# Side-chain swaps in a minibinder against an AbiEii/AbiGii family protein

The target was a bacterial nucleotidyl transferase of the AbiEii/AbiGii toxin family.

Target sequence: MATAFDRLADLLRALNEESVCYILFGGQAVNLHGIPRFTDDIDLFVEPTDENVERLRHALRRLWNDPAIEEIQAVDLRGDYAVIRYGTPDGFPIDLAARIGDAFRFEDVQSETLMVGTVPARVATARMLYRMKRDTMRPIDHADAADLKAKFAINDD

Starting binder sequence: MEVEVTAKNGKIKIEIKLPGNDEALKDIVKDIAFDIAEKYLKDDSELKIKIYLSKNGNKIAKAKPL

Co-folded model of the target and the binder:
């Protein structure tokens, strides 16, 4: 079985080649900003259009021959569902979101390009990750937020 | 299948109505609920989470705050 880390570049390459509008966030994004942590999932913001989610399903089908991929639907991301979790055949989940509460929609998330090996990735900025993590209940999120703030000289606005 | 989870102050109370005693399914629900709470629960708050699990081996979970 492959870990999320083992498959991250392959997933990103597939997303890029299918022209999926996505932004990587969560623990993988924190790692890419140079703050090491263990994470065994992949978190993606996606634009919740039917066209973009069809491209997303095409990208996933390049990695896995899995009929569950067909249950990933844009209408759910536009509706009340905050997240769709796809349990990949490799045993790690991919979490898909178009928003966090009322505070962050896909169009509100600032991103930049970072490299995962040779693969360019759209990744939430350190400032955006700080904003996502500063007010959660988790000590690890607060530690991540503090590390991000210190490393990137982030000011509270 | 739908389940409702309440999360507050880093603890999650899970109320599941299943036929039989499926501990593996309960573990899946707890894991999903913890991950969602970790992203959405704020300090000094309570979060109720409705979780839909697909028939296809629970490979798809959809979750919303209530």
């Amino acid at each position: 079985m492959a870990t999320a880390f083992d498959r991250l570049a392959d997933l990103l390459r597939a997303l890029n080649e299918e022209s999926v509008c996505y932004i990587l966030f969560g623990g993988q994004a924190v790692n890419l900003h140079g703050i090491p942590r263990f994470t065994d999932d992949i978190d993606l913001f996606v634009e919740p259009t039917d066209e973009n989610v069809e491209r997303l399903r095409h990208a996933l089908r390049r990695l896995w021959n899995d009929p569950a991929i067909e249950e990933i639907q844009a209408v759910d991301l536009r509706g009340d569902y905050a997240v769709i979790r796809y349990g990949t055949p490799d045993g790690f989940p991919i979490d898909l979101a178009a928003r966090i509460g009322d505070a962050f929609r896909f169009e509100d998330v600032q991103s930049e390009t970072l490299m995962v090996g040779t693969v360019p990735a759209r990744v939430a900025t350190a400032r955006m990750l700080y904003r996502m993590k500063r007010d959660t209940m988790r000590p690890i999120d607060h530690a991540d937020a503090a590390d991000l703030k210190a490393k990137f000289a982030i000011n509270d606005d | 299948m739908e389940v409702e989870v309440t999360a507050k102050n880093g603890k999650i109370k899970i109320e599941i109505k299943l036929p039989g005693n499926d501990e593996a399914l309960k573990d899946i629900v707890k894991d999903i609920a913890f991950d969602i709470a970790e992203k959405y629960l704020k300090d000094d708050s309570e979060l109720k989470i409705k979780i839909y699990l697909s028939k296809n081996g629970n490979k798809i979970a959809k979750a919303k705050p209530l």

All structures were modelled and all effects on binding were predicted from those models, not measured.

## Ile36Phe + Leu41Met

In the starting binder, helix residue Ile36 packed against target Val83, and loop residue Leu41 against target Met137. Swapping them for Phe and Met was predicted to impair binding. Phe36 reached target Arg85 as well as Val83, but Met41 only grazed Met137. Either the bulkier ring or the looser loop contact could have been responsible. The starting sequence remained the working design.

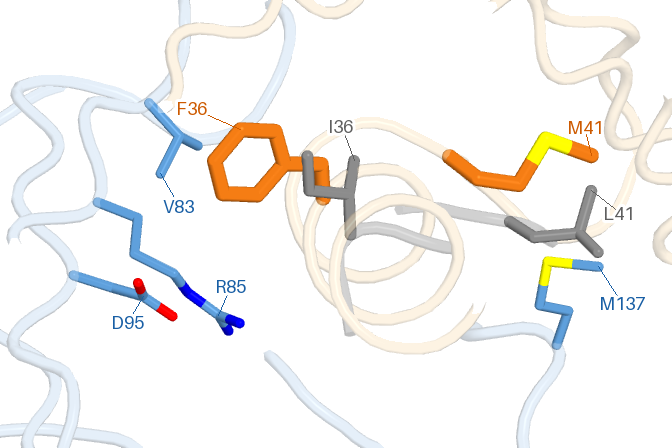
Ile36Phe + Leu41Met, with old side chains in gray, new ones in orange, and target Val83, Arg85, Asp95 and Met137 in blue. Dashes in these pictures mark polar contacts in a single prediction; the text follows the consensus of the predictions, so the two can differ.

## Tyr52Ile + Lys59Arg

Binder Tyr52, on strand 3, only brushed target Tyr81. Lys59, on strand 4, made a salt bridge to target Asp66, rested on Ala68 and shared a backbone hydrogen bond with Gly87. Predicted affinity increased, and this variant became the working design.

Ile52 packed against target Glu71, while Arg59 kept only the backbone bond. On the binder helix, Ile36, Lys39 and Tyr40 gained contacts with target Arg85, Asp41 and Val83 respectively, as Ile32 and Asp35 loosened from Arg85. The benefit may have come from this reseating.

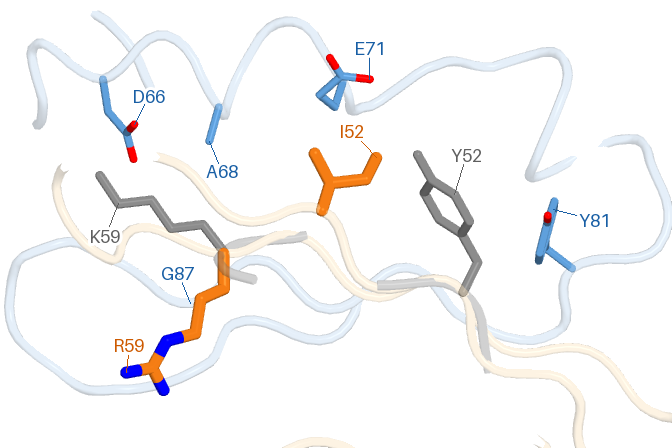
Tyr52Ile + Lys59Arg beside target Asp66, Ala68, Glu71, Tyr81 and Gly87.

## Tyr40Phe + Lys64Val

Binder Tyr40 lay against target Val83 and Asp95, hydrogen bonding to the latter, and Lys64 lay against target Asp80 and Tyr81. The variant scored below the working design. In a shifted pose, Phe40 met target Phe25, Val83 and Ile100, and Val64 had no lasting contact. Losing either the tyrosine hydroxyl or the lysine's long reach could explain the result.

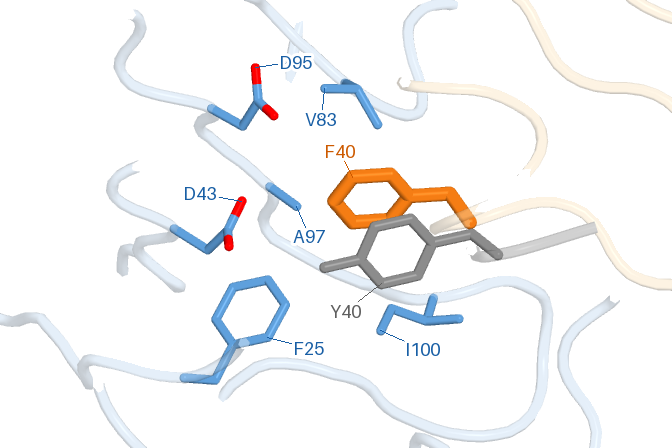
Tyr40Phe near target Phe25, Val83, Asp95 and Ile100, with the old binder overlaid on the new pose.

## Lys39Leu + Tyr40Pro

Binder Lys39 formed salt bridges with target Asp41, Asp43 and Asp95, despite the positive Arg85 nearby, while Tyr40 engaged target Val83 and Asp95. The swaps brought a large predicted loss. The binder docked differently, with both new residues on target Ile100. Leucine cannot pair with the acidic cluster, and proline tends to disrupt helices, so both may have contributed.

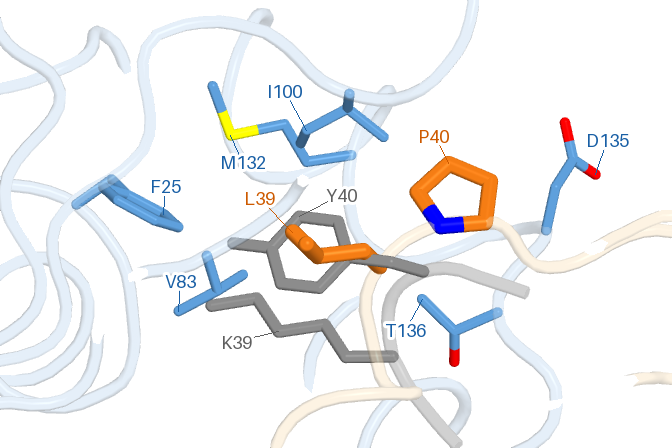
Lys39Leu + Tyr40Pro near target Phe25, Val83 and Ile100, with the old binder overlaid on the new pose.

## Ile36Glu + Tyr40Arg + Ala61Val

Binder Ile36 rested on target Arg85, Tyr40 on target Val83 and Asp95, and Ala61 made a backbone hydrogen bond to Arg85. Predicted affinity decreased sharply. No reliable pose emerged, so new contacts could not be assigned. Charges at two packing positions may have been costly, as might added bulk on the paired strand.

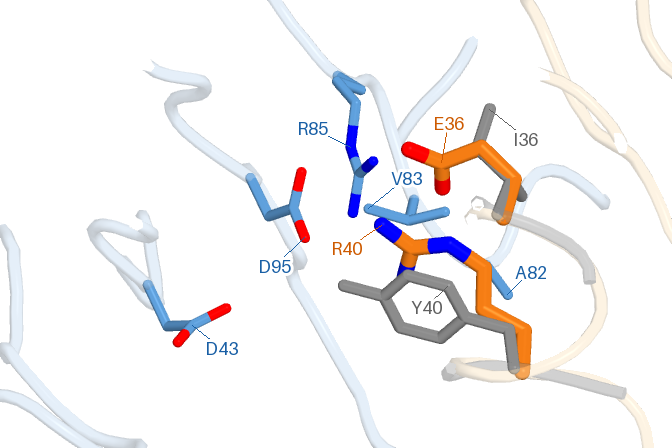
Ile36Glu + Tyr40Arg near target Val83, Arg85 and Asp95, with the variant overlaid on the earlier pose.

## Ile60Arg + Lys62Leu

Binder Ile60 nestled among target Ala68, Glu71, Ile72 and Tyr86. Lys62 ran along target Tyr81 and Ile84, bridged to Asp76 and hydrogen bonded to the Glu71 backbone. The pair was predicted to impair binding. In a different pose, Arg60 had no stable partner, and Leu62 lay by target Gly87 and Gly91 to Pro93, with a backbone bond to Arg85. The swaps probably mismatched both original sites, adding charge where a hydrocarbon fitted and removing it beside an acid.

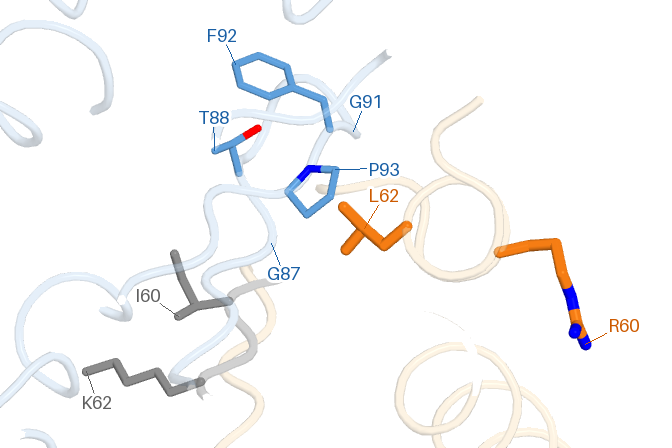
Ile60Arg + Lys62Leu near target Gly87, Gly91, Phe92 and Pro93, with the old binder overlaid on the new pose.

## Asp35Glu + Tyr40Met

Binder Asp35 hardly reached target Arg85, whereas Tyr40 held target Val83 and Asp95. This variant scored below the working design. Glu35 gained a salt bridge to Arg85, but Met40 packed only against target Ala82, and binder Ile52 and Asn58 lost their holds on target Glu71 and Asp66. The new bridge apparently could not offset these losses and the missing tyrosine.

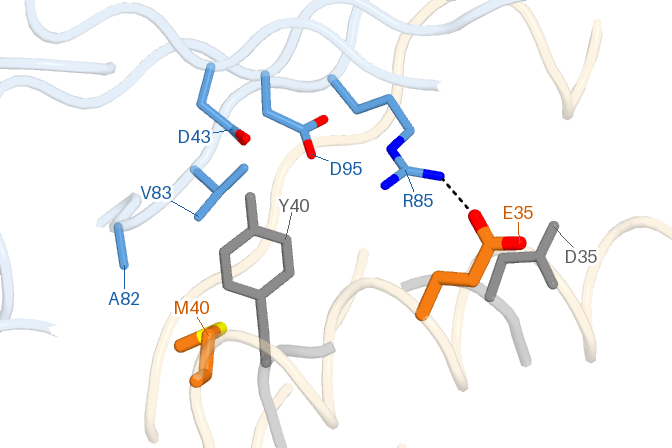
Asp35Glu + Tyr40Met beside target Ala82, Val83, Arg85 and Asp95.

## Asp35Glu + Tyr40Met + Lys62Val

The same two swaps were joined by one at binder Lys62, which contacted target Glu71, Asp76, Tyr81 and Ile84. The predicted loss against the working design was large. In a new pose, Val62 had no consistent contact, Met40 lay on target Val83 and Ile100, and Glu35 bridged to target Arg85 close to the like-charged Asp41. Comparison with the previous variant suggested that Lys62 helped anchor the strand.

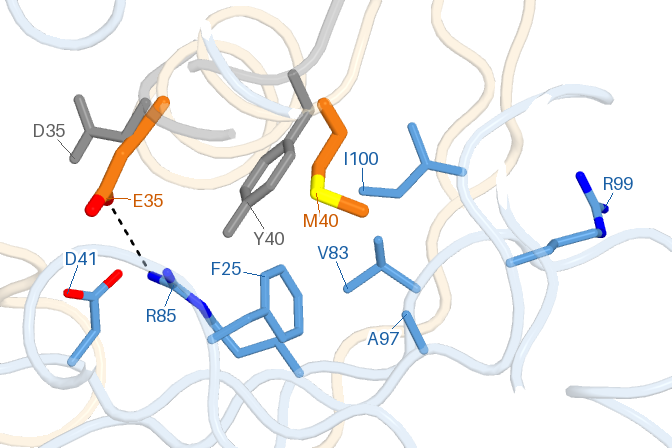
Asp35Glu + Tyr40Met near target Asp41, Val83, Arg85 and Ile100, with the old binder overlaid on the new pose.

## Ile36Thr + Glu38Asp

Binder Ile36 packed against target Arg85, and Glu38 skimmed target Arg138. Predicted affinity decreased. The pose shifted, with Thr36 hydrogen bonding to Arg85 and Asp38 lying against Arg138. Nonpolar packing may suit position 36 better, though both new residues are also poorer helix formers.

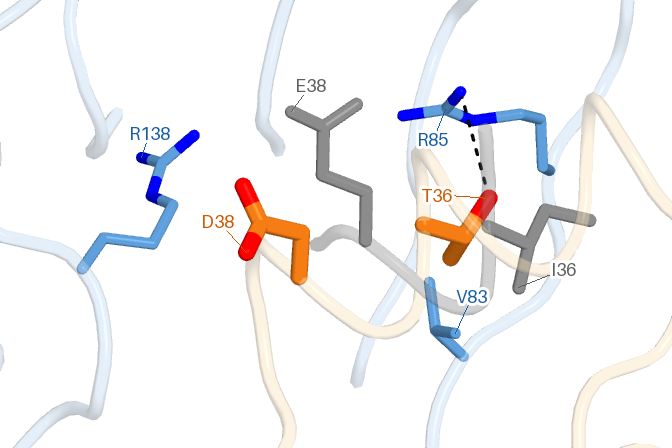
Ile36Thr + Glu38Asp beside target Val83, Arg85 and Arg138.

## Ile36Leu + Lys39Ile + Ala63Gly

Binder Ile36 touched target Arg85, Lys39 paired with the target's aspartate cluster, and Ala63 made backbone bonds to target Ala82 and Val83. The variant scored far below the working design. The binder repositioned, putting Leu36 on target Val83 and Arg85 and Ile39 on target Arg138, while Gly63 disengaged. The lost positive charge and a more flexible strand were both plausible causes.

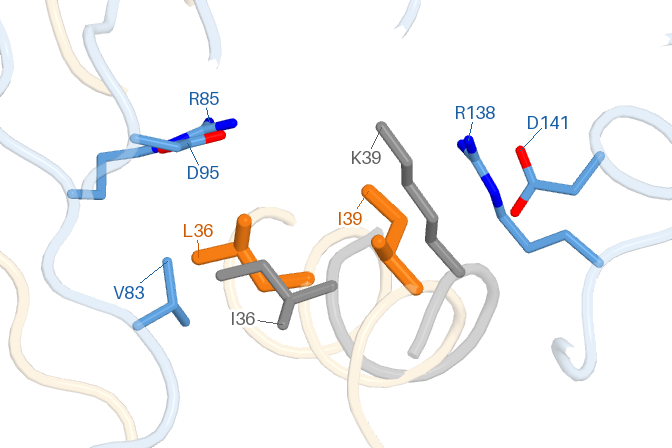
Ile36Leu + Lys39Ile near target Val83, Arg85 and Arg138, with the old binder overlaid on the new pose.

## Lys62His + Ala63Met

Binder Lys62 bridged to target Asp76, and its neighbour Ala63 paired with the backbone of target Ala82 and Val83. The result was a predicted loss. In another pose, His62 sat on target Gly91, and Met63 only grazed target Arg85 and Gly91. Histidine, shorter and mostly neutral, probably could not sustain the salt bridge, and methionine may have crowded the strand pairing.

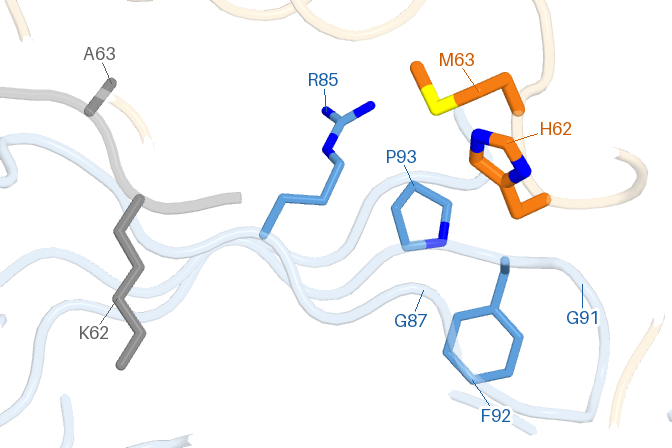
Lys62His + Ala63Met near target Arg85 and Gly91, with the old binder overlaid on the new pose.

## Asn58Ser + Arg59Tyr

Binder Asn58 touched and hydrogen bonded to target Asp66, while Arg59 offered only its backbone bond to target Gly87. These swaps were predicted to improve binding and entered the working design. Both hydrogen bonds survived, Ser58 added packing against target Pro89, and Tyr59 lay over target Arg85 and Gly87. A flat, neutral ring probably suits the surface beside an arginine better than another positive charge, although neither swap was tested alone.

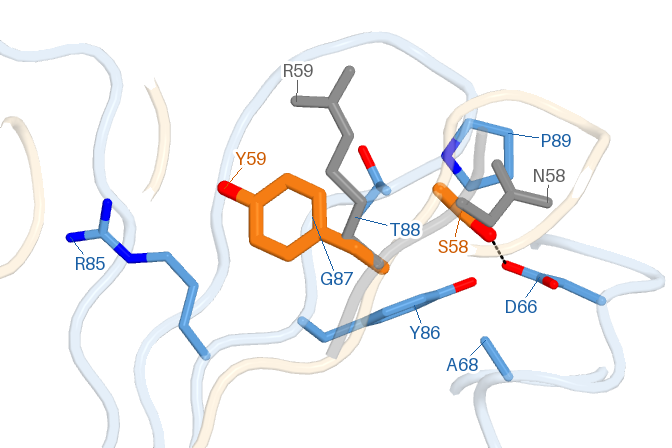
Asn58Ser + Arg59Tyr beside target Asp66, Arg85, Gly87 and Pro89.

## Ile36Val + Glu38Ala

Binder Ile36 still rested on target Arg85, and Glu38 scarcely met target Arg138. Predicted affinity was essentially unchanged, and the swaps were not kept. Val36 preserved the packing and Ala38 remained marginal, suggesting that a smaller aliphatic residue sufficed at 36 and that the acid at 38 added little.

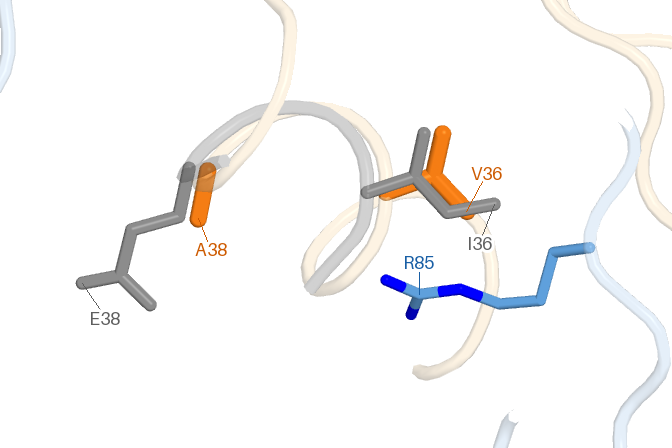
Ile36Val + Glu38Ala with target Arg85.

## Asp43Glu + Lys50Met + Ile52Pro

Binder Asp43 and Lys50 made glancing contacts with target Met137 and Tyr81 respectively, and Ile52 packed against target Glu71. The variant scored below the working design. Glu43 settled onto Met137 and Met50 stayed peripheral, but Pro52 nearly lost Glu71. Proline, which lacks the backbone NH used in sheet hydrogen bonds, was the likeliest cause, though not an isolated one.

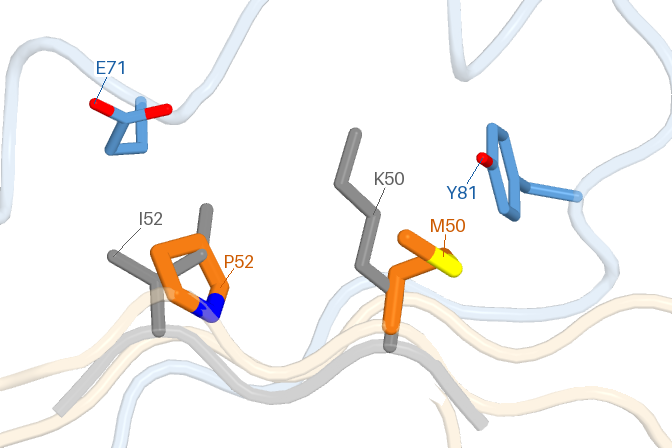
Lys50Met + Ile52Pro beside target Glu71 and Tyr81.

## Leu41Met + Lys42Phe + Tyr59Phe

Binder Leu41 and Lys42 had no persistent target contact at this stage, while Tyr59 covered target Arg85 and Gly87. The variant scored about level with the working design, which was retained. The loop residues stayed free and Phe59 reproduced the tyrosine's contacts, implying that the hydroxyl was dispensable here.

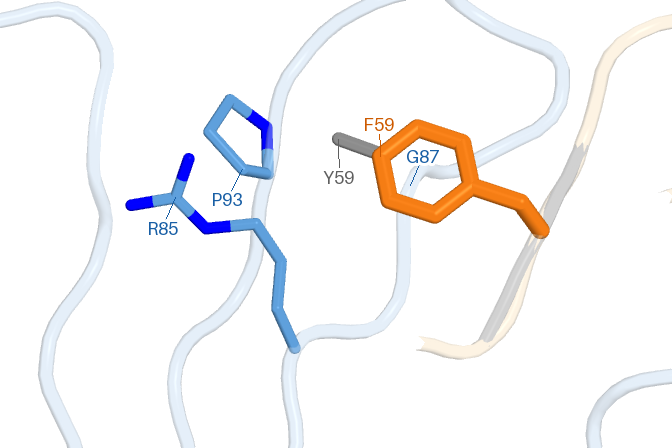
Tyr59Phe beside target Arg85, Gly87 and Pro93.

## Val3Ala + Pro19Gly + Ser54Lys

Binder Val3 and Pro19 had no regular target partners, and Ser54, on strand 3, only just reached target Asp66 and Ala68. The swaps gave a predicted gain, and all three were carried forward. Lys54 packed against Ala68 and formed a salt bridge with target Glu71, while Ala3 and Gly19 stayed out of contact. The longer, positive side chain was the probable source, though indirect effects of the other two could not be excluded.

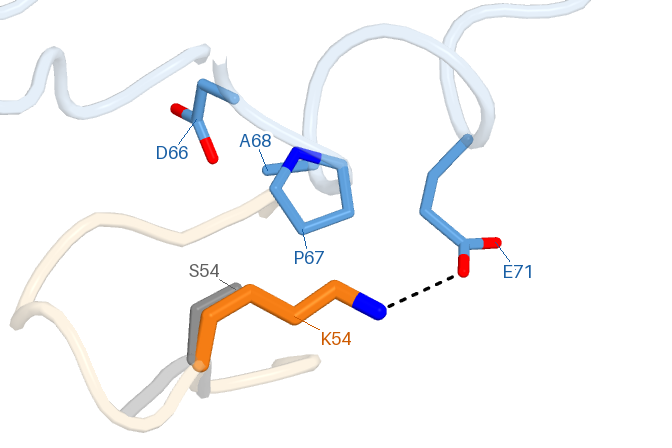
Ser54Lys beside target Asp66, Pro67, Ala68 and Glu71.

## Lys26Glu + Glu38Asp

On the binder helix, Lys26 made no lasting contact and Glu38 brushed target Arg138. Predicted binding hardly moved, so the working design stood. Glu26 and Asp38 were just as uninvolved, which probably explains why even a charge reversal was tolerated.

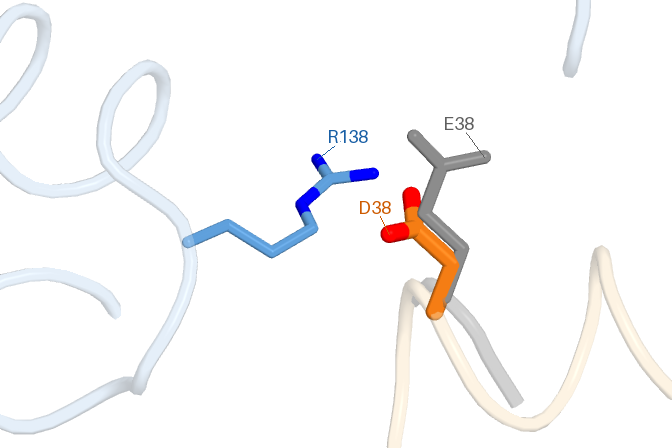
Glu38Asp beside target Arg138.

## Asp35Ser + Pro65Ile

Binder Asp35 by now bridged to target Arg85 again, but sat near the negative target Asp41. Pro65 lightly touched target Asp80 and Ala82. There was no clear predicted gain or loss, and neither swap was kept. Ser35 hydrogen bonded to Arg85, and Ile65 packed against Ala82. Relief of the repulsion may have balanced the lost salt bridge.

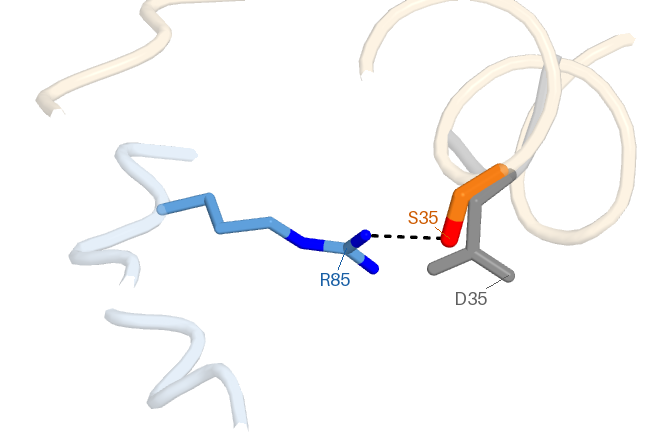
Asp35Ser beside target Arg85.

## The final design and what the target favors

The best design carried Val3Ala + Pro19Gly + Tyr52Ile + Ser54Lys + Asn58Ser + Lys59Tyr. It scored far above the starting binder, and its interface was predicted with confidence.

Final binder sequence: MEAEVTAKNGKIKIEIKLGGNDEALKDIVKDIAFDIAEKYLKDDSELKIKIILKKNGSYIAKAKPL

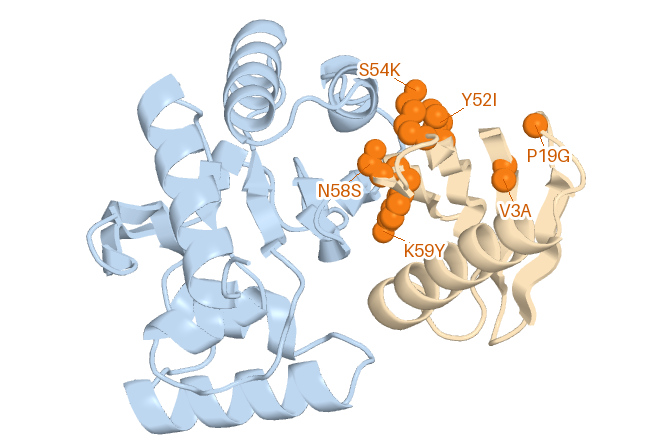
The final complex, with the target in pale blue, the binder in pale orange and side chains that differ from the start as orange spheres.

The predictions favored a binder strand whose backbone at 59, 61 and 63 paired with target Gly87, Arg85, Val83 and Ala82. Along it, they favored an aromatic ring at 59 over target Arg85, hydrophobic Ile60 against target Ile72 and Tyr86, and alanines at 61 and 63. Around this core, binder Lys54 and Lys62 matched target Glu71 and Asp76, Ile52 and Lys64 added packing, and a small polar residue at 58 bonded to target Asp66.

On the binder helix, the favored pattern was Ile or Val at 36 against target Arg85, positive Lys39 at target Asp41, Asp43 and Asp95, and Tyr40 spanning target Val83 and Asp95. Binder positions 26, 35, 38 and 65 appeared more tolerant.

Because swaps came in groups, these individual roles remain inferences. The predictions argued against removing the charge at 39 or 62, replacing Tyr40, making 36 or 60 polar, placing proline at 40 or 52, and putting glycine or a bulky residue at 63.